Researcher: The target is a peptidyl-prolyl cis-trans isomerase from Planctomycetota: MARVAEGDIVRVRCAGRLTDGREFELAPDGGTVEFIIGHGDMLPALEKAVIGMTPGESRTVVVPKDKAYGPRDEDRIEVIPRKDLPEGITPRVGQRLRLPAENYQVVNATIIQVTDTEIVVDGNHPLAGQDILFHVTLEEIVTL

The starting design is a 64-residue minibinder: RRRERYAEGLALVEDDDDRIRLALFVMAFGGGMSDEEFDAFEDDLEETGDLDEALRRLAARRRQ

Predicted complex (target, then binder):
């Protein structure tokens, strides 16, 4: 039985679990995703875990938050007056905005509260504060 | 950077669980996407509002 090697095309199933207990099947329709090993398509830790697997095998990879998106930062919560929003924007909770930042940078933030006069936005990455456990299953080594 | 491009795509996803799932997908499998592939994915999300459909189209494009 073949084992995954660099250069192989593989199909994998993958789930991610967060420290808060939520778990997500990553591929659409609970299916597989196809990649070429050694092309940088996968997170390096996942790619390393998949090398040497045989079809049907599963492995677990832990990505601690300091290797992911770090702890949540309360300083990334900001209050913005509604008058300062770009024309034509109707703010909604959950909406993402591109906001100007210092040094001509742009930051993305999520609206977490809307009032009559202001919005509150959260500039943290959605995975900030989470350790992530990936469970990867090799479904197929694709032969050419 | 490509992680920043995927963060922009996250702005198009209103459901919190879908947003987390997209972020996990991007962390695990997003390293090989070009700017053009990311743009197409964002367009699909905007048009459909359906993360599964956008991901399905992305997977189909990458098999080519």
């Amino acid at each position: 039985m073949a084992r995954v090697a660099e250069g192989d095309i593989v199909r994998v199933r993958c789930a991610g679990r967060l420290t808060d207990g939520r778990e997500f099947e990553l591929a659409p329709d609970g299916g597989t995703v196809e990649f070429i090993i050694g092309h940088g398509d996968m997170l390096p830790a996942l790619e390393k875990a998949v090398i040497g697997m045989t079809p049907g095998e599963s492995r677990t990879v832990v990505v601690p938050k300091d290797k992911a998106y770090g702890p949540r930062d309360e300083d990334r919560i900001e209050v913005i007056p509604r008058k300062d929003l770009p024309e034509g924007i109707t703010p909604r909770v959950g909406q993402r905005l591109r906001l100007p930042a210092e040094n001509y940078q742009v930051v993305n933030a999520t609206i977490i509260q809307v009032t009559d006069t202001e919005i509150v936005v959260d500039g943290n990455h959605p995975l900030a504060g989470q350790d992530i456990l990936f469970h990867v299953t090799l479904e197929e080594i694709v032969t050419l | 950077r490509r992680r920043e491009r995927y963060a922009e795509g996250l702005a198009l996803v209103e459901d919190d669980d879908d947003r987390i799932r997209l972020a996990l997908f991007v962390m695990a499998f997003g390293g090989g996407m070009s700017d053009e592939e990311f743009d197409a994915f964002e367009d699909d999300l905007e048009e459909t509002g359906d993360l599964d459909e956008a991901l399905r189209r992305l997977a189909a494009r990458r098999r080519q």

How does it sit?

Modeller: All structures and binding effects here are computed, and none is measured. Binder helix 2 supplies most of the interface. Its Ile20, Leu24, Met27 and Phe29 cover a hydrophobic surface that includes target Phe24, Leu26, Leu127 and Phe134. Binder Asp17 pairs with target Arg22, binder Arg21 hydrogen-bonds to the backbone of target Glu25, Leu26 and Ala27, and binder Ala28 shares a backbone hydrogen bond with target Leu43. Helix 4 rests against target Pro28 and Asp29.

Researcher: With that design as the parent, what do L24F and G30E do?

Modeller: They are predicted to diminish binding greatly. The binder's new Phe24 keeps leucine's neighbours and adds target Arg17, while Glu30 loses glycine's faint contact with target Asp41. Binder Met27 and Phe29 each lose some packing. The ring may crowd helix 2, but either replacement could be responsible.

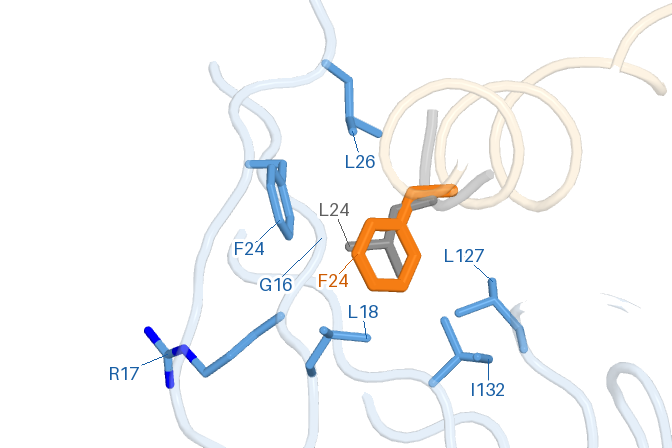
L24F, with the old side chain gray and the new one orange, among blue target residues including Leu18, Phe24, Leu26 and Ile132. The close-ups each come from a single predicted structure, whose polar contacts are dashed; the description keeps to bonds found in a majority of the models.

Researcher: What about E8L, D17T and D52E?

Modeller: Predicted affinity decreases sharply, and the candidate cannot be placed reliably. In the parent, Glu8 has no lasting target contact, and Asp52 lies near the similarly charged target Asp29. Threonine cannot reproduce Asp17's salt bridge to target Arg22, a plausible cost, though not an isolated one.

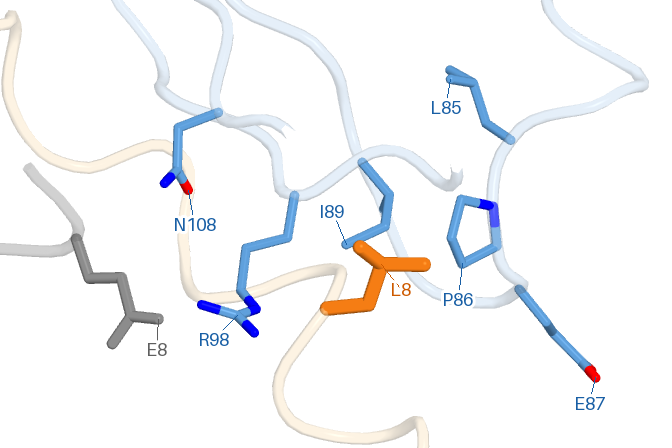
E8L, overlaid on the parent's pose, with target Pro86, Ile89, Arg98 and Asn108.

Researcher: And D17E with I20T?

Modeller: Predicted binding is essentially unchanged, so the parent stays. Glu17 preserves the salt bridge. Thr20 gives up isoleucine's contacts with target Leu18, Pro126 and Leu127, but stays against target Phe24 and hydrogen-bonds to Arg22. That polar contact may offset the lost hydrophobic burial.

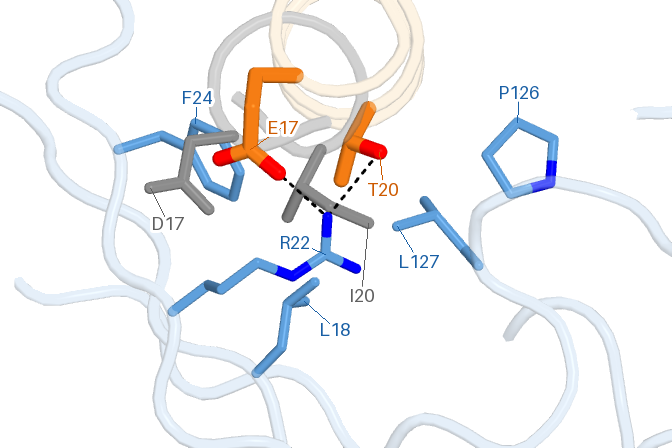
I20T and D17E with target Leu18, Arg22, Phe24, Pro126 and Leu127.

Researcher: How do E4A and F25I fare?

Modeller: The calculation has no real preference between this candidate and the parent. Position 4, in helix 1, engages the target in neither. Ile25 lies against target Leu26 as phenylalanine does, suggesting that this contact needs no aromatic ring.

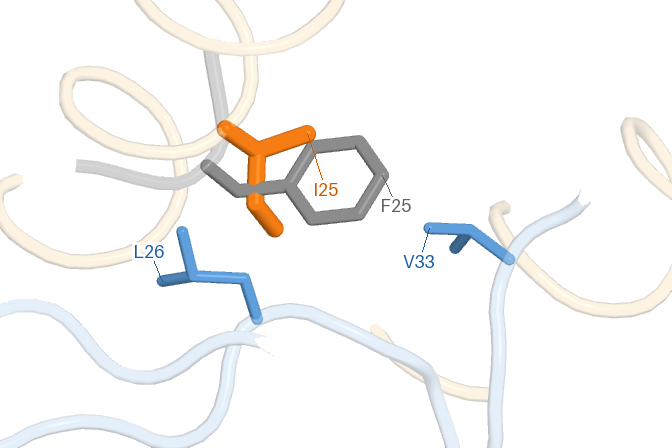
F25I with target Leu26 and Val33.

Researcher: What if I20T comes with R21A?

Modeller: That pair is strongly disfavored by the calculation, with no dependable pose. Alanine lacks the guanidinium group that bonds to the target backbone and the long stem that lies across target Phe24. Since I20T is tolerated alongside D17E, losing Arg21 is the likelier cause.

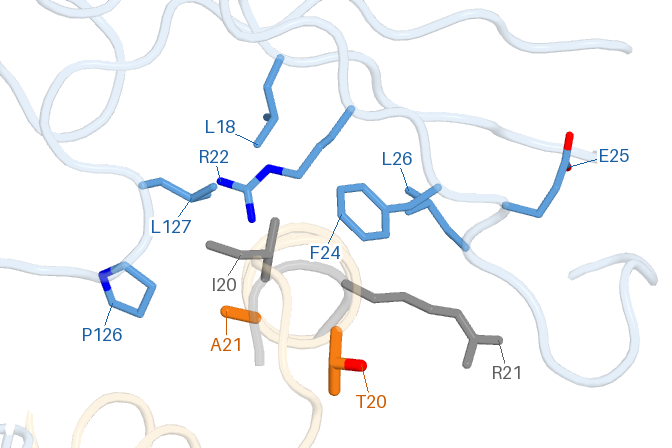
R21A and I20T, overlaid on the parent's pose, with target Arg22, Phe24, Glu25 and Leu26.

Researcher: What happens with I20F, L55M and R56G?

Modeller: Predicted affinity decreases. Phe20 trades target Leu127 for Arg22, and Met55 maintains the contact with target Pro28. Gly56 loses the salt bridge to target Asp29 and only grazes Pro28. Glycine also tends to destabilize helices, so it may loosen helix 4, although its share is uncertain.

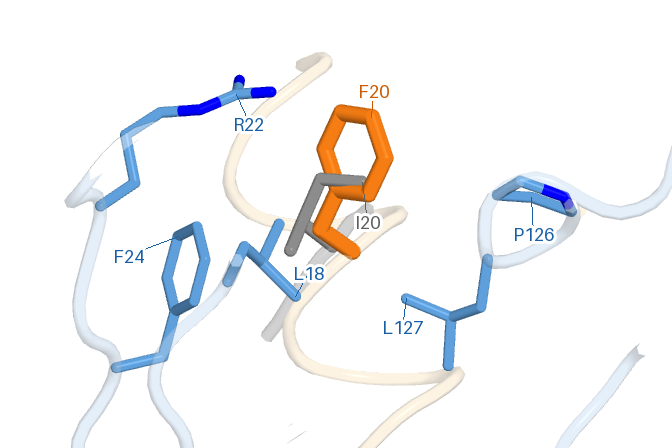
I20F with target Leu18, Arg22, Phe24, Pro126 and Leu127.

Researcher: How about E8D, V13I and R63V?

Modeller: Together they are computed to be neutral. Binder positions 8 and 13 remain outside the interface. Val63 removes a positive charge near target Arg11 and meets target Glu34, while binder Phe29 loses target Val33. Relieving that repulsion apparently brings little net benefit.

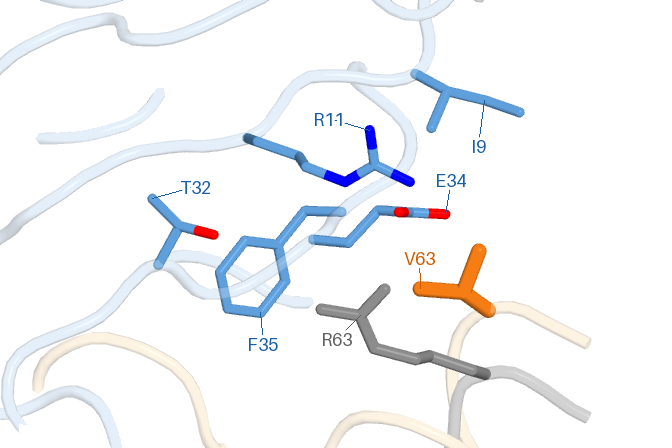
R63V with target Arg11, Thr32 and Glu34.

Researcher: And A7I, A11L and R63A?

Modeller: Predicted affinity holds about level. In helix 1, the parent's Ala7 and Ala11 brush target Asn108 and Arg96 respectively, but the larger side chains find no stable partner. Ala63 removes the charge near target Arg11, and binder Glu14 pairs with target Arg92, without evident advantage.

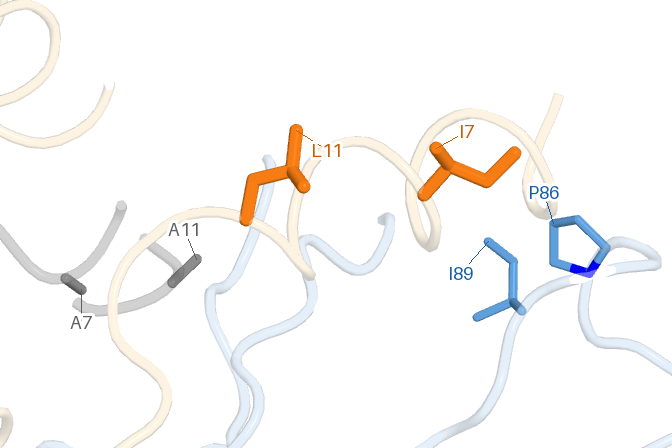
A7I and A11L with target Pro86 and Ile89, the parent overlaid on the candidate's pose.

Researcher: What do R3E and R21F give?

Modeller: They are computed to be highly unfavorable, and the binder's placement becomes uncertain. The parent's Arg3 has no persistent target contact, which points toward position 21. Phenylalanine offers bulk, but its ring cannot donate arginine's hydrogen bonds, so those bonds probably matter.

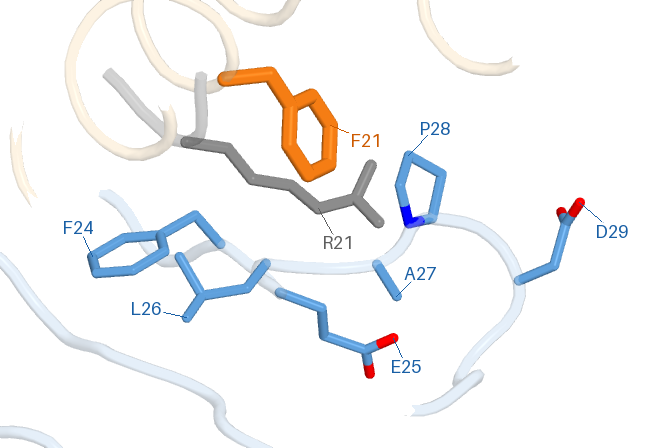
R21F with target Phe24, Glu25, Leu26 and Ala27.

Researcher: What about D16E, M27L and A59F?

Modeller: This combination is predicted to boost binding and becomes the parent. In helix 4, Phe59 reaches target Ala27, Pro28 and Val33, where alanine has no steady partner. Leu27 retains methionine's contacts except target Ile132, and Glu16 just reaches target Arg22. Binder Ala23 also gains a backbone hydrogen bond to target Tyr69. The added nonpolar coverage from Phe59 is an appealing explanation, but the three replacements share the result.

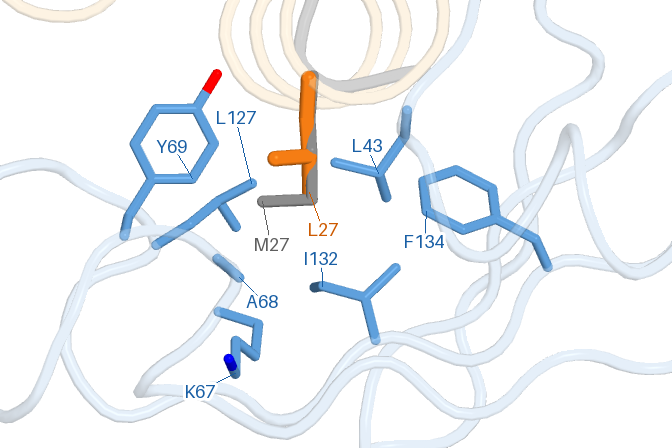
M27L with target Leu43, Ala68, Tyr69, Ile132 and Phe134.

Researcher: And E42F alone?

Modeller: Predicted affinity increases, and the replacement is carried forward. Position 42 is in helix 3, where neither side chain consistently touches the target. Elsewhere, binder Tyr6 gains a hydrogen bond to target His125, Phe59 exchanges target Ala27 for Phe35, and Leu24 loses target Leu18. The effect may be indirect; the contacts do not clearly explain it.

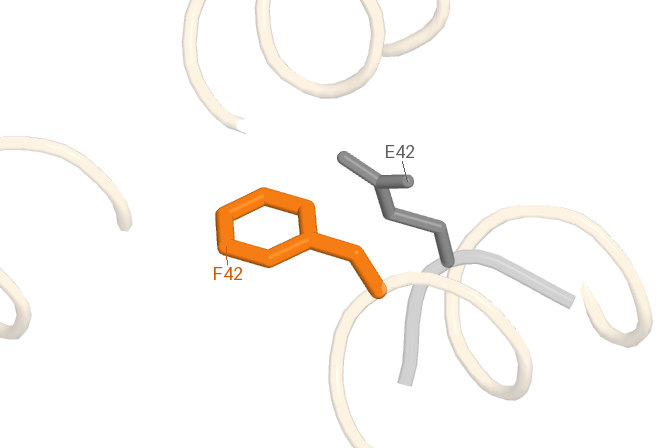
E42F, with no target residue near enough to draw.

Researcher: How do Y6F, L24F and F25M compare with that parent?

Modeller: They are disfavored by the calculation. Without its hydroxyl, binder residue 6 still lies against target Tyr69 and His125 but loses its hydrogen bonds to both. Met25, like phenylalanine, only skims target Leu26. Binder Phe24 touches more of the target than leucine does, yet Ile20, Phe29 and Phe59 each lose a partner. Lost hydrogen bonds, crowding or both could account for the decline.

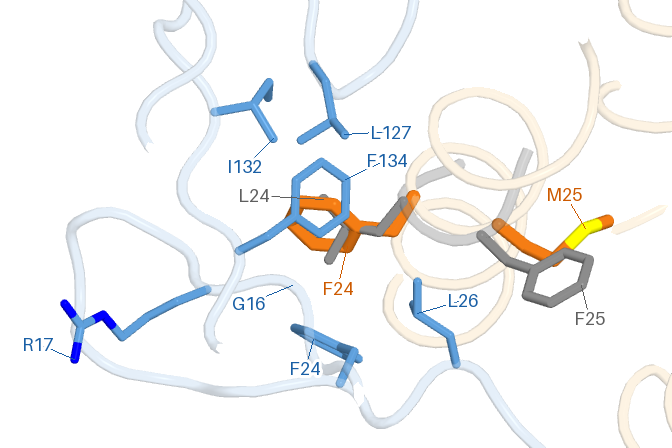
L24F and F25M with target Phe24, Leu26, Ile132 and Phe134.

Researcher: What comes of F25R with L27I?

Modeller: Little changes in predicted binding, and the parent is retained. Ile27 has the same neighbours as leucine. Arg25 hydrogen-bonds to the backbone of target Leu26, and binder Arg62 pairs with target Asp41, but binder Arg21 loses its bonds to target Glu25 and Ala27. The gains and losses may cancel.

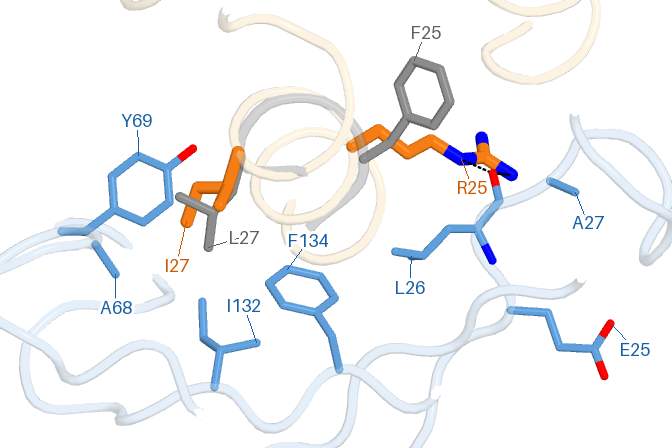
L27I and F25R with target Leu26, Ala68, Tyr69 and Phe134.

Researcher: And R21F together with L24F?

Modeller: Predicted affinity decreases steeply, and no trustworthy pose remains to show new contacts. The pair removes Arg21's bonds to the target backbone and puts a rigid ring where leucine fits among target Leu26, Leu127 and Ile132. Both replacements appear in other disfavored candidates, so both are suspect.

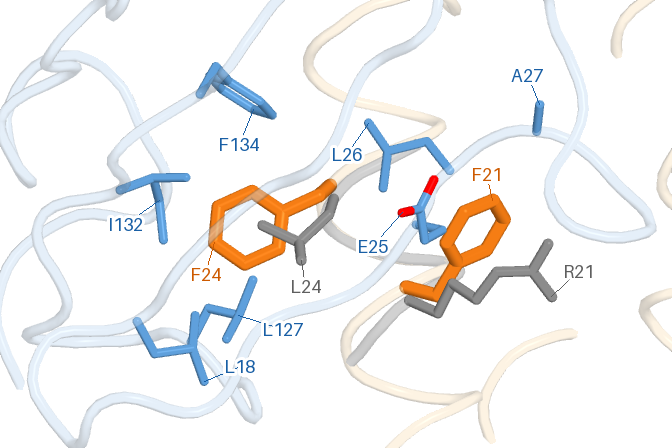
L24F and R21F, overlaid on the parent's pose, with target Glu25, Leu26, Leu127 and Ile132.

Researcher: What do F25W and A28V do?

Modeller: They are computed to be favorable, and this candidate becomes the parent. Trp25 turns a marginal contact into packing against target Leu26 and Val33. Val28 keeps alanine's backbone bond to target Leu43 and its contact with Phe134, while adding target Leu26, Met42 and Leu46. Both seem to fill unused hydrophobic space, perhaps outweighing losses such as binder Arg21's bond to target Ala27.

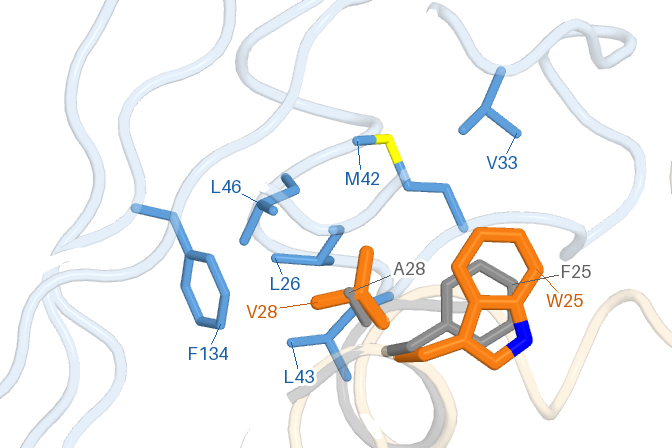
A28V and F25W with target Leu26, Val33, Met42, Leu43, Leu46 and Phe134.

Researcher: How does A11L do by itself?

Modeller: It is computed to make no appreciable difference and is not kept. Alanine lightly touches target Arg96 and Asn108, whereas leucine settles against both, plus Leu97 and Arg98. Meanwhile, binder Glu16 loses a salt bridge that it forms with target Arg22 in the parent. Extra contact here does not translate into higher predicted affinity.

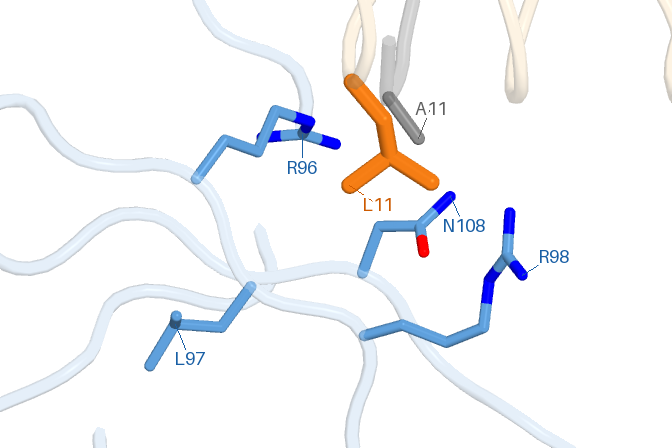
A11L with target Arg96, Leu97, Arg98 and Asn108.

Researcher: What about L10F, R19H and V28A?

Modeller: These are predicted to diminish binding severely. Phe10 keeps leucine's contact with target Pro126, and His19 stays against target Arg96 without the like-charge pairing. Ala28 retains the backbone bond but withdraws from target Leu26, Met42 and Leu46. That supports a role for valine's packing, though the other replacements may contribute.

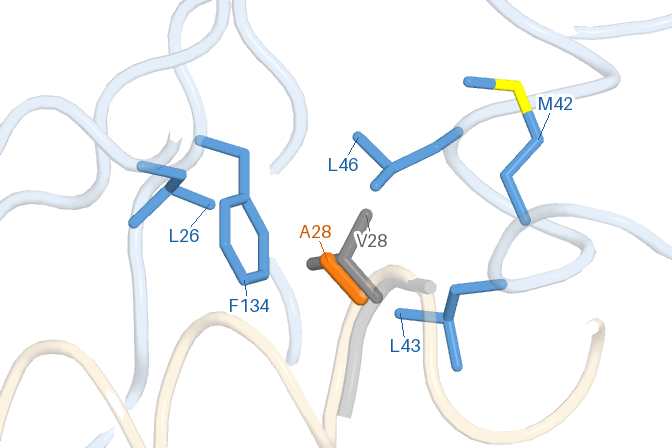
V28A with target Leu26, Met42, Leu43, Leu46 and Phe134.

Researcher: Which design comes out best overall?

Modeller: The one carrying D16E, F25W, M27L, A28V, E42F and A59F: RRRERYAEGLALVEDEDDRIRLALWVLVFGGGMSDEEFDAFFDDLEETGDLDEALRRLFARRRQ

The calculation favors it by a wide margin over the start, and its interface is modelled with confidence.

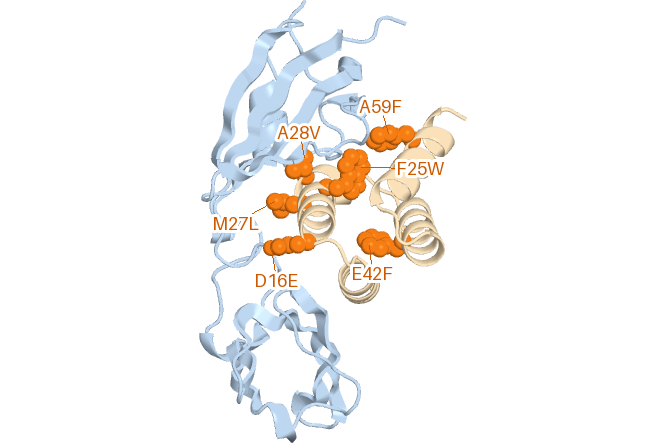
The final complex, with the target pale blue, the binder pale orange and side chains that differ from the start as orange spheres.

Researcher: So what does this target want from a binder?

Modeller: The predictions favor a hydrophobic face on helix 2, with aliphatic side chains at its centre: Leu24 against target Leu127 and Ile132, leucine or isoleucine at 27 beside target Tyr69, and Val28 reaching target Met42 and Leu46 while bonding to the Leu43 backbone. Binder Trp25, Phe29 and Phe59 add aromatic cover around target Leu26, Pro28 and Val33. Phenylalanine at binder position 42 is also favored, for unclear reasons.

Around that face, the favored polar contacts are binder Arg21 with the target backbone, an acidic residue at 17 with target Arg22, Tyr6 with target His125, and Arg56 with target Asp29. The predictions argue against replacing Arg21, enlarging Leu24 to phenylalanine, shrinking Val28 or removing those salt bridges, although each warning rests on combined replacements. Adding bulk at position 11 or removing the charge at 63 brings no predicted gain.